# Reviewing a minibinder against an HTH LysR-type domain

The starting design is a helical minibinder of 91 residues, modelled against an HTH LysR-type domain-containing protein from Actinomycetes.

Target sequence, possibly one domain of the protein: MTLNFAQLRAFLAVVDEGGFGAAADALGITQSAVSHAVASLERSLGHAVLSRRGRSTPTSFGQELLVHARAAVTASAAITDLAERRPRRAARSGSPRRPSARDCCRTC

Starting design: MSEEERRERELLEEYRRRAKEFLMNDPKDREFFKKNARKVLDPSTSEGERKRTIESLRYWIPIILDIDDELSDEVVVELARKVLEDLEAAE

In silico complex, binder last:
Amino acid sequence: MTLNFAQLRAFLAVVDEGGFGAAADALGITQSAVSHAVASLERSLGHAVLSRRGRSTPTSFGQELLVHARAAVTASAAITDLAERRPRRAARSGSPRRPSARDCCRTC
Amino acid sequence: MSEEERRERELLEEYRRRAKEFLMNDPKDREFFKKNARKVLDPSTSEGERKRTIESLRYWIPIILDIDDELSDEVVVELARKVLEDLEAAE
Repeated sequence: MTLNFAQLRAFLAVVDEGGFGAAADALGITQSAVSHAVASLERSLGHAVLSRRGRSTPTSFGQELLVHARAAVTASAAITDLAERRPRRAARSGSPRRPSARDCCRTC
Repeated sequence: MSEEERRERELLEEYRRRAKEFLMNDPKDREFFKKNARKVLDPSTSEGERKRTIESLRYWIPIILDIDDELSDEVVVELARKVLEDLEAAE
């Protein structure tokens, strides 16, 4: 069994946005790609996650999956955010302006 | 050419072939891809729009290919160029 975060995000978006079209808009891809991602997720898990129709409603397995899928996606994002927060550039904020005295306070 | 470079080229060609196959059978995804690939390849595209477009393709490609591979910007752009060529040659 192999899981893919993109597939989990597609499933979450369908549930959260209330449909495949709205999920596609939120994710910036096509509705057919969202449908494909969900189908691939279901194949990998061996269980349907959305009811037959209509279609943004989770199955009982999908309901249980929601908790874990949200945790996984959140954890993945937190790891990425941790890596990006490390300031490795000297000019991090870009423009600490100075005040008038230079050094400002000092003269500015 | 190193063995690592050979593997990367072979993988890129596999992704190229599979993406073309998918797109030949899905007109809406084909239009989505052509629009975004052209935008990425157009020198006049703003930096912000180019970055957003690359991110959309970086998310979309693994979905349609059912792969768990994190693609670099360079690979996304190269796939965009090659697959667009393939689609236009088939028209």

On binder helix 2, D29 hydrogen-bonds to target T30 and S32, while F32 rests against target I29 and T30. On helix 3, Y59 lies across target A6, R9, L27 and I29, W60 meets I29, and I63 sits among target A6, A33 and A37. In the following loop, D66 hydrogen-bonds to target Q7 and forms a salt bridge with target R43, and the I67 backbone bonds to target N4.

All structures and outcomes here are computed, not measured. Each mutant is made from and compared with the parent sequence, the best design up to that point.

## P62Q

P62, in binder helix 3, has no consistent contact with the target. Following P62Q, the complex shows improved predicted binding, and the mutation is kept. The glutamine only grazes target N4 and A6, but binder I64 now meets target A33 and H36, and D66 bonds to target N4, although W60 leaves target I29. Removing proline may let the end of the helix settle against the target.

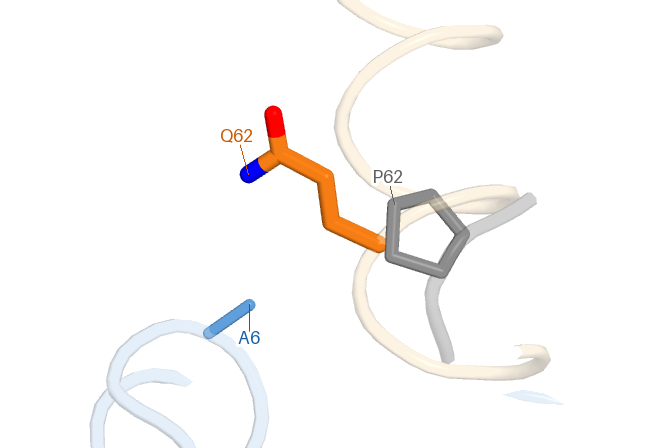
P62Q beside target A6, with the old side chain gray, the new one orange and the target blue. Throughout, dashed lines are the polar contacts of just the one model drawn; the discussion ignores those that don't recur across predictions.

## F22E

F22, in binder helix 1, brushes target H36. The F22E variant is predicted to bind worse and is dropped. Glutamate makes no lasting contact, and a new hydrogen bond from binder D26 to target S32 apparently cannot make up for the missing ring.

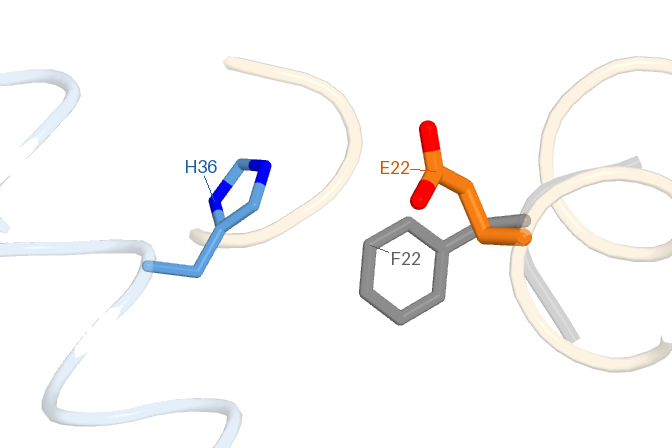
F22E with target H36.

## Y59W

Binder Y59 hydrogen-bonds to the backbone of target A6 and A10 and lies against A6, R9, L27 and I29. In this binder, Y59W has essentially no effect on predicted binding, so tyrosine stays. Tryptophan retains only the packing against A6 and R9, which suggests that the tyrosine's hydrogen bonds bring little net benefit.

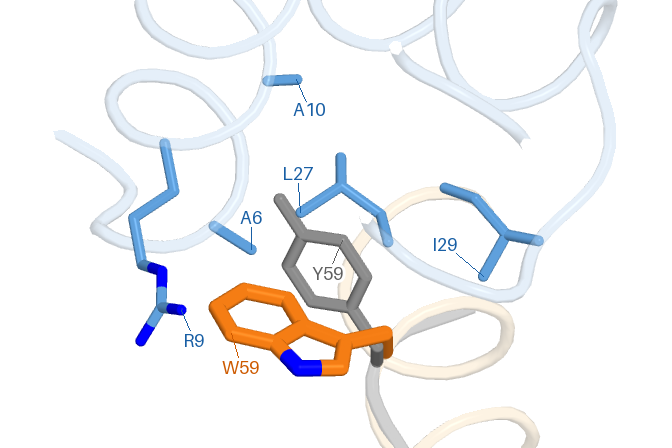
Y59W with target A6, R9, A10, L27 and I29.

## I64Q

I64, in binder helix 3, rests against target A33 and H36. Computationally, the binder carrying I64Q binds far less favorably than the parent sequence and is discarded. It cannot be placed reliably on the target, so its contacts are unknown. A polar amide is plausibly a poor substitute for isoleucine against a methyl group and a ring.

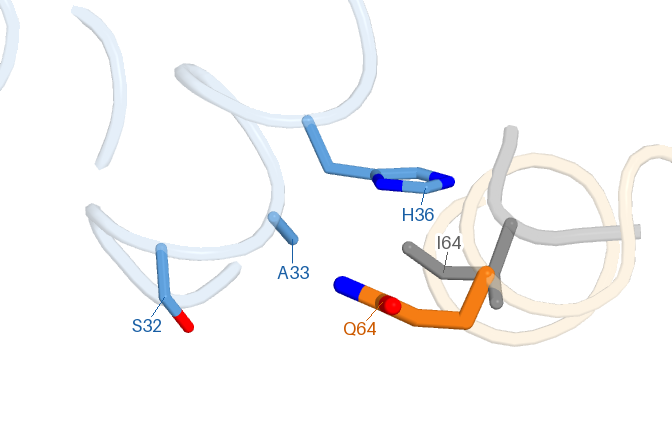
I64Q with target S32, A33 and H36.

## F32A

Binder F32 covers I29 and T30 in a target loop. Following F32A, predicted binding is severely impaired, and the parent sequence stands. The model finds no dependable binding arrangement. Alanine probably leaves bare the nonpolar surface that the ring shields from water.

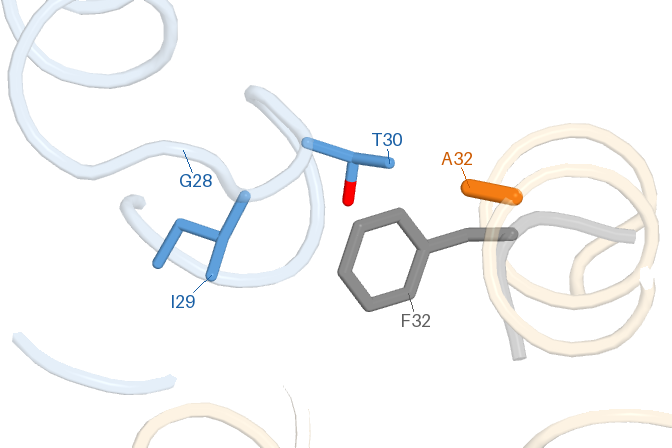
F32A with target G28, I29 and T30.

## D29Y

Binder D29 sits against target T30 and hydrogen-bonds to both T30 and S32. The D29Y variant is expected to bind much worse and is set aside. Its position on the target is uncertain. A compact carboxylate suits these two hydroxyl-bearing residues, and a bulky tyrosine probably cannot reproduce its geometry.

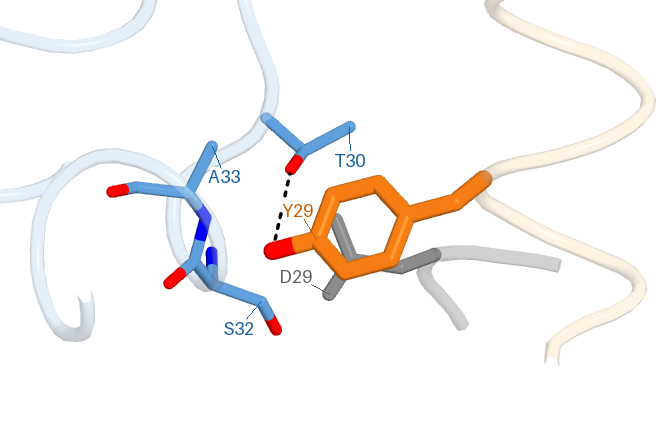
D29Y with target T30, S32 and A33.

## D29R

The same aspartate, the partner of target T30 and S32, now becomes arginine. When introduced into this binder, D29R greatly impairs predicted binding, so aspartate remains. Again no trustworthy placement emerges. Arginine is long, positive and a hydrogen-bond donor, and both replacements point to a need for a short acceptor here.

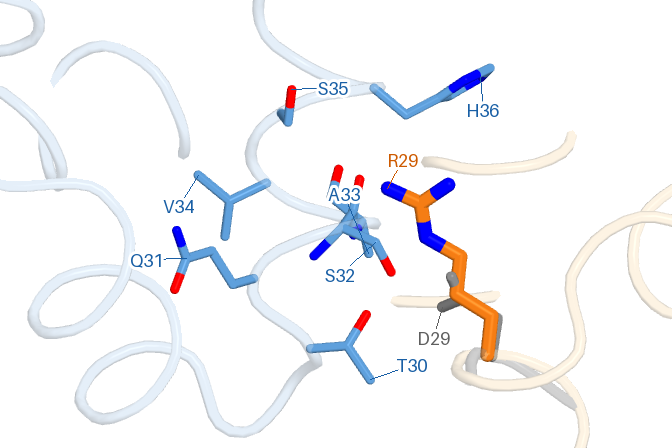
D29R laid onto the parent's pose, with target T30, Q31, S32, A33, V34, S35 and H36.

## I64V

This mutation removes one carbon from binder I64, which contacts target A33 and H36. Computationally, the mutant binds less favorably than the parent sequence and is not kept. Valine only skims A33, although binder I63 gains packing against target Q7 and A33. Nonpolar character alone seems insufficient without isoleucine's reach.

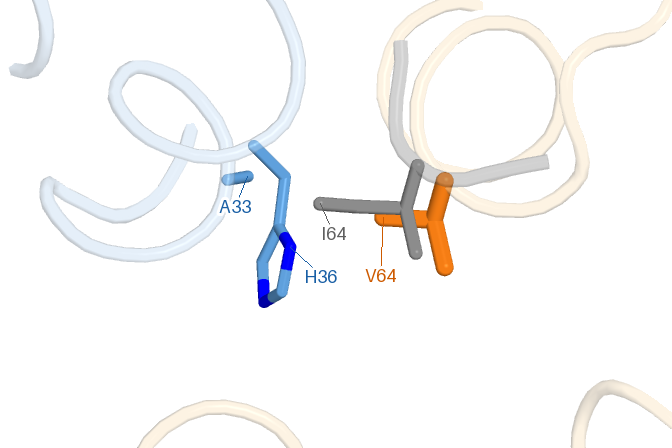
I64V with target A33 and H36.

## L71T and D73E

Binder L71 lies in a loop and D73 in helix 4, neither in regular contact with the target. Following L71T and D73E, the complex shows improved predicted binding, and both join the parent sequence. The new residues also stay off the target, while binder D26 gains a hydrogen bond to target S32. The effect is presumably indirect and cannot be assigned to either mutation alone.

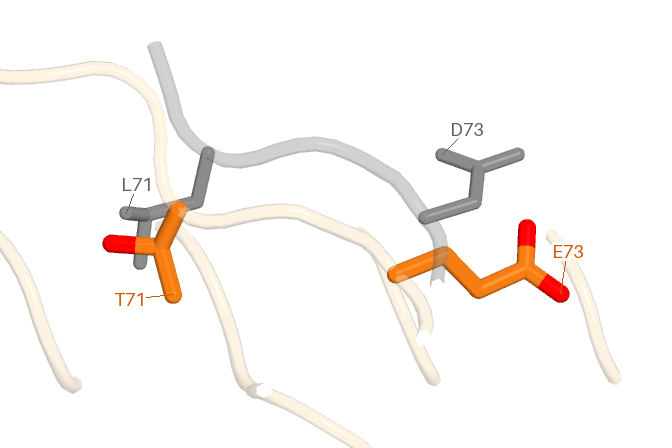
L71T and D73E, with no target residue near enough to draw.

## F22Q

In the current parent sequence, F22 leans against target H36. The F22Q variant is predicted to bind far worse and is dropped. Glutamine does not hold that contact, and the binder's I63 backbone loses a hydrogen bond to target Q7. Together with F22E, this suggests that the ring supports the packing around H36 in a way polar side chains cannot.

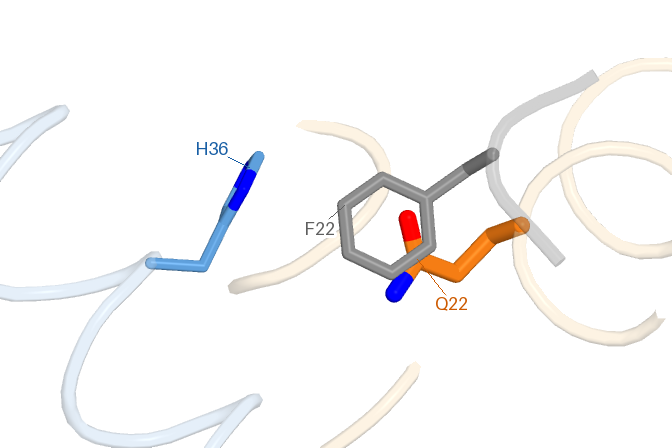
F22Q with target H36.

## Y59L

Binder Y59 still bonds to the backbone of target A6 and A10 and contacts A6, L27 and I29. When introduced into this binder, Y59L improves predicted binding and is carried forward. Leucine keeps that packing without the hydrogen bonds. Elsewhere, binder F22, D26 and I63 lose their links to target H36, S32 and Q7, respectively, so the contacts alone do not explain the gain. Leucine may fit this nonpolar patch without the cost of burying a hydroxyl, whereas tryptophan misses L27 and I29.

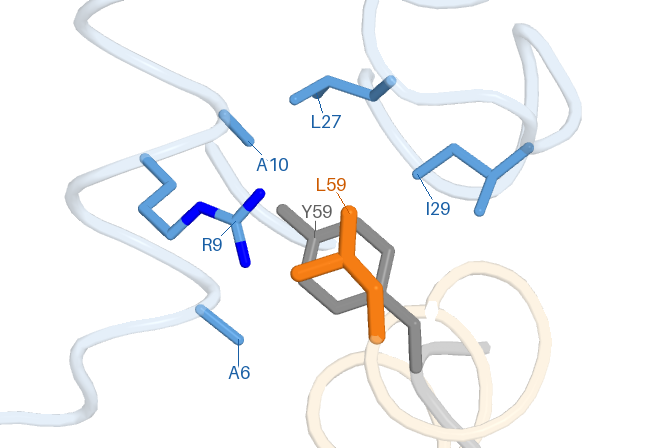
Y59L with target A6, R9, A10, L27 and I29.

## I64Q in the L59 background

Binder I64 still meets target A33 and H36 in the updated parent sequence. Computationally, the binder carrying I64Q binds less favorably, and isoleucine stays. This time glutamine reaches both residues, but the binder shifts and its D66 loses the hydrogen bond to target Q7. Accommodating the amide seems to disturb the neighboring interface.

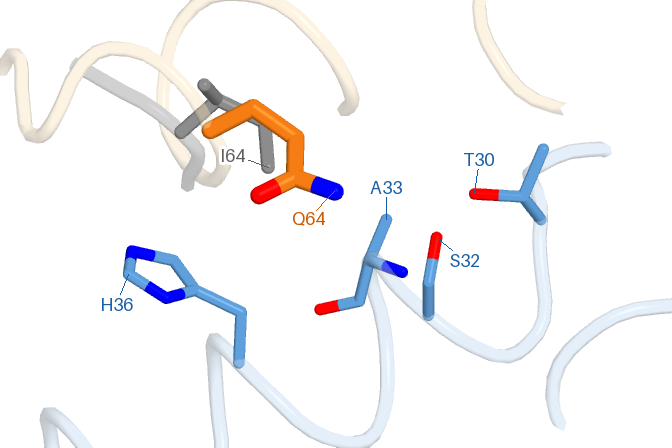
I64Q with target T30, S32, A33 and H36.

## K51E and D69E

Neither K51 in binder helix 3 nor D69 in the following loop engages the target consistently. Following K51E and D69E, predicted binding is about unchanged, and the pair is not adopted. Neither glutamate forms a lasting contact, which likely explains the indifference.

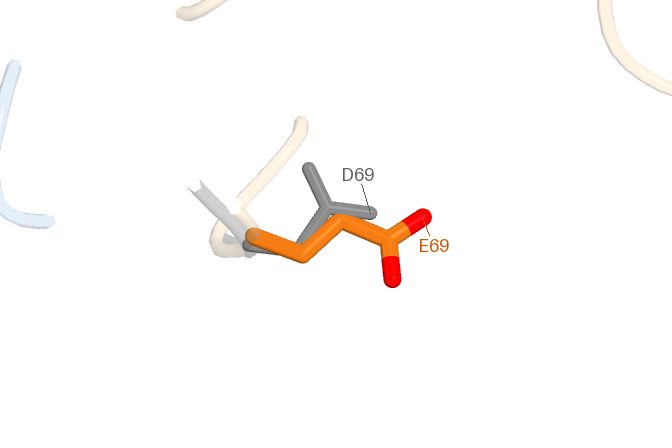
D69E, with no target residue close enough to show.

## K51E

Here the charge at binder K51, off the interface, is reversed on its own. The K51E variant is expected to bind about equally, so lysine stays. Glutamate again finds no partner, and it seems unlikely that the preceding pair hides two opposing effects.

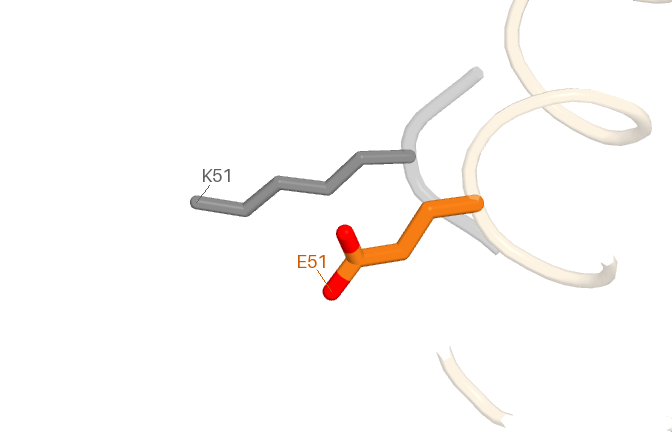
K51E, with no target residue in drawing range.

## V75L

V75, in binder helix 4, makes no persistent target contact. In this binder, V75L has no appreciable effect on predicted binding and is left out. Leucine also stays clear of the target, and the fold presumably absorbs the extra carbon.

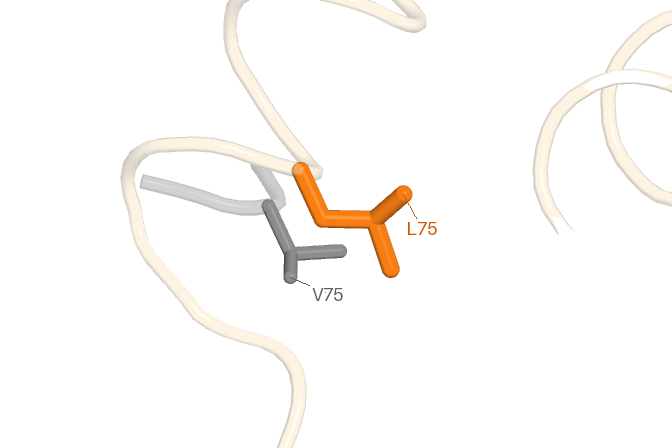
V75L, with no target residue near enough to appear.

## I64V and D66V

Binder I64 lies against target A33 and H36, and D66 hydrogen-bonds to target N4 and Q7. Computationally, the binder carrying I64V and D66V binds less favorably than the parent sequence, which stands. V64 merely grazes H36 and V66 brushes N4 and Q7, though binder D26 regains its bond to target S32. Valine's side chain cannot hydrogen-bond, but I64V alone is unfavorable in an earlier parent, so the cost of D66V is unresolved.

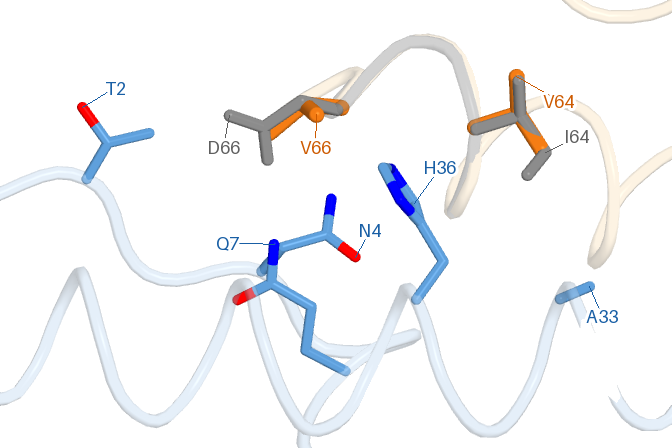
I64V and D66V with target T2, N4, Q7, A33 and H36.

## F32V and D66N

Binder F32 covers target I29 and T30, while D66 bonds to target N4 and Q7. Following F32V and D66N, the complex shows impaired predicted binding, and neither is kept. V32 reaches only T30, and N66 makes just glancing contact with its partners. Along the target loop, binder S56 moves its hydrogen bond from the backbone of G28 to that of L27, binder N36 bonds to the G28 backbone, and W60 returns to I29. Lost ring surface, lost hydrogen bonds or both could be responsible.

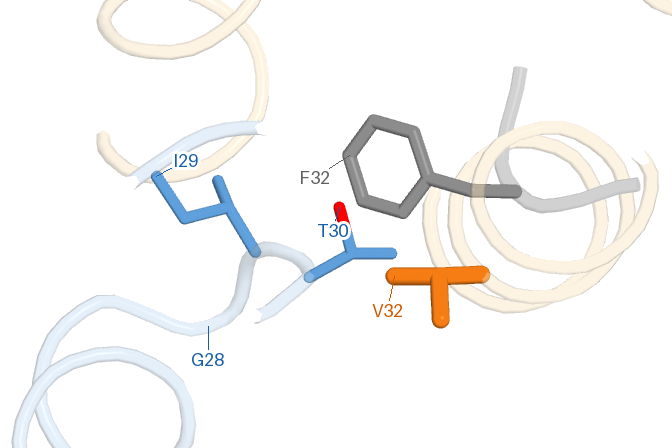
F32V with target G28, I29 and T30.

## K28I and I67A

K28, in binder helix 2, lightly touches target T30, and the binder's I67 backbone bonds to target N4. The K28I and I67A variant is predicted to bind about equally, leaving the parent sequence in place. I28 still brushes T30, A67 only grazes N4, and binder D66 and D68 lose their links to target Q7 and T2. These loop contacts may be dispensable, or the mutations may offset each other.

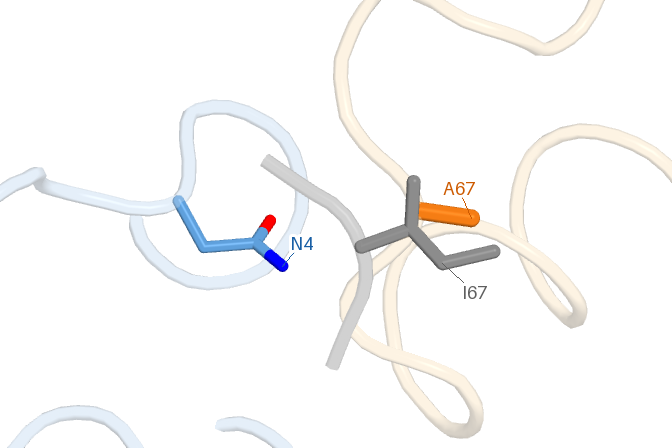
I67A with target N4.

## The final design and what the target favors

The best design carries Y59L, P62Q, L71T and D73E, and its predicted binding is far better than that of the start, with a confidently modelled interface.

Final sequence: MSEEERRERELLEEYRRRAKEFLMNDPKDREFFKKNARKVLDPSTSEGERKRTIESLRLWIQIILDIDDETSEEVVVELARKVLEDLEAAE

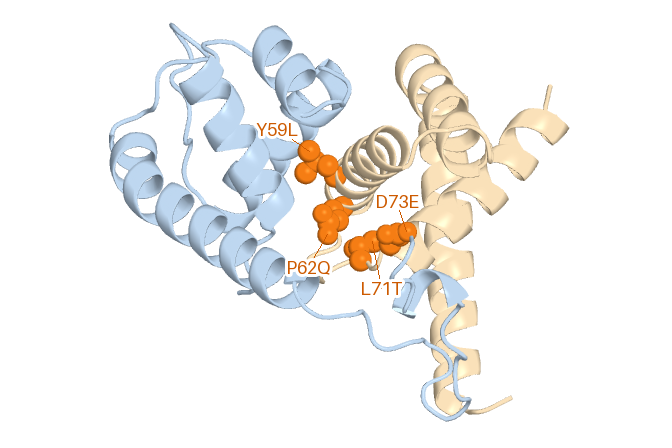
The final complex, with the target pale blue, the binder pale orange and side chains that differ from the start as orange spheres.

Around the target's L27 to S32 stretch, the predictions favor aspartate at binder position 29, a large hydrophobic ring at 32, and leucine over tyrosine or tryptophan at 59. Binder S56 adds a hydrogen bond to the target G28 backbone. Against the target helix bearing A33, H36 and A37, they favor isoleucine at 64, supported by phenylalanine at 22 even though its direct contact comes and goes. Binder I63, never mutated here, spans target A6, H36 and A37.

Near the target's N terminus, the predictions favor glutamine over proline at binder position 62. Aspartate at 66 appears to suit target N4 and Q7, though it is only changed alongside other residues. Off the interface, binder T71 and E73 help as a pair, while the mutations at 51, 69 and 75 make little difference.

The predictions argue against bulky or positive residues at binder position 29, polar residues at 22 or 64, and smaller side chains at 32 or 64.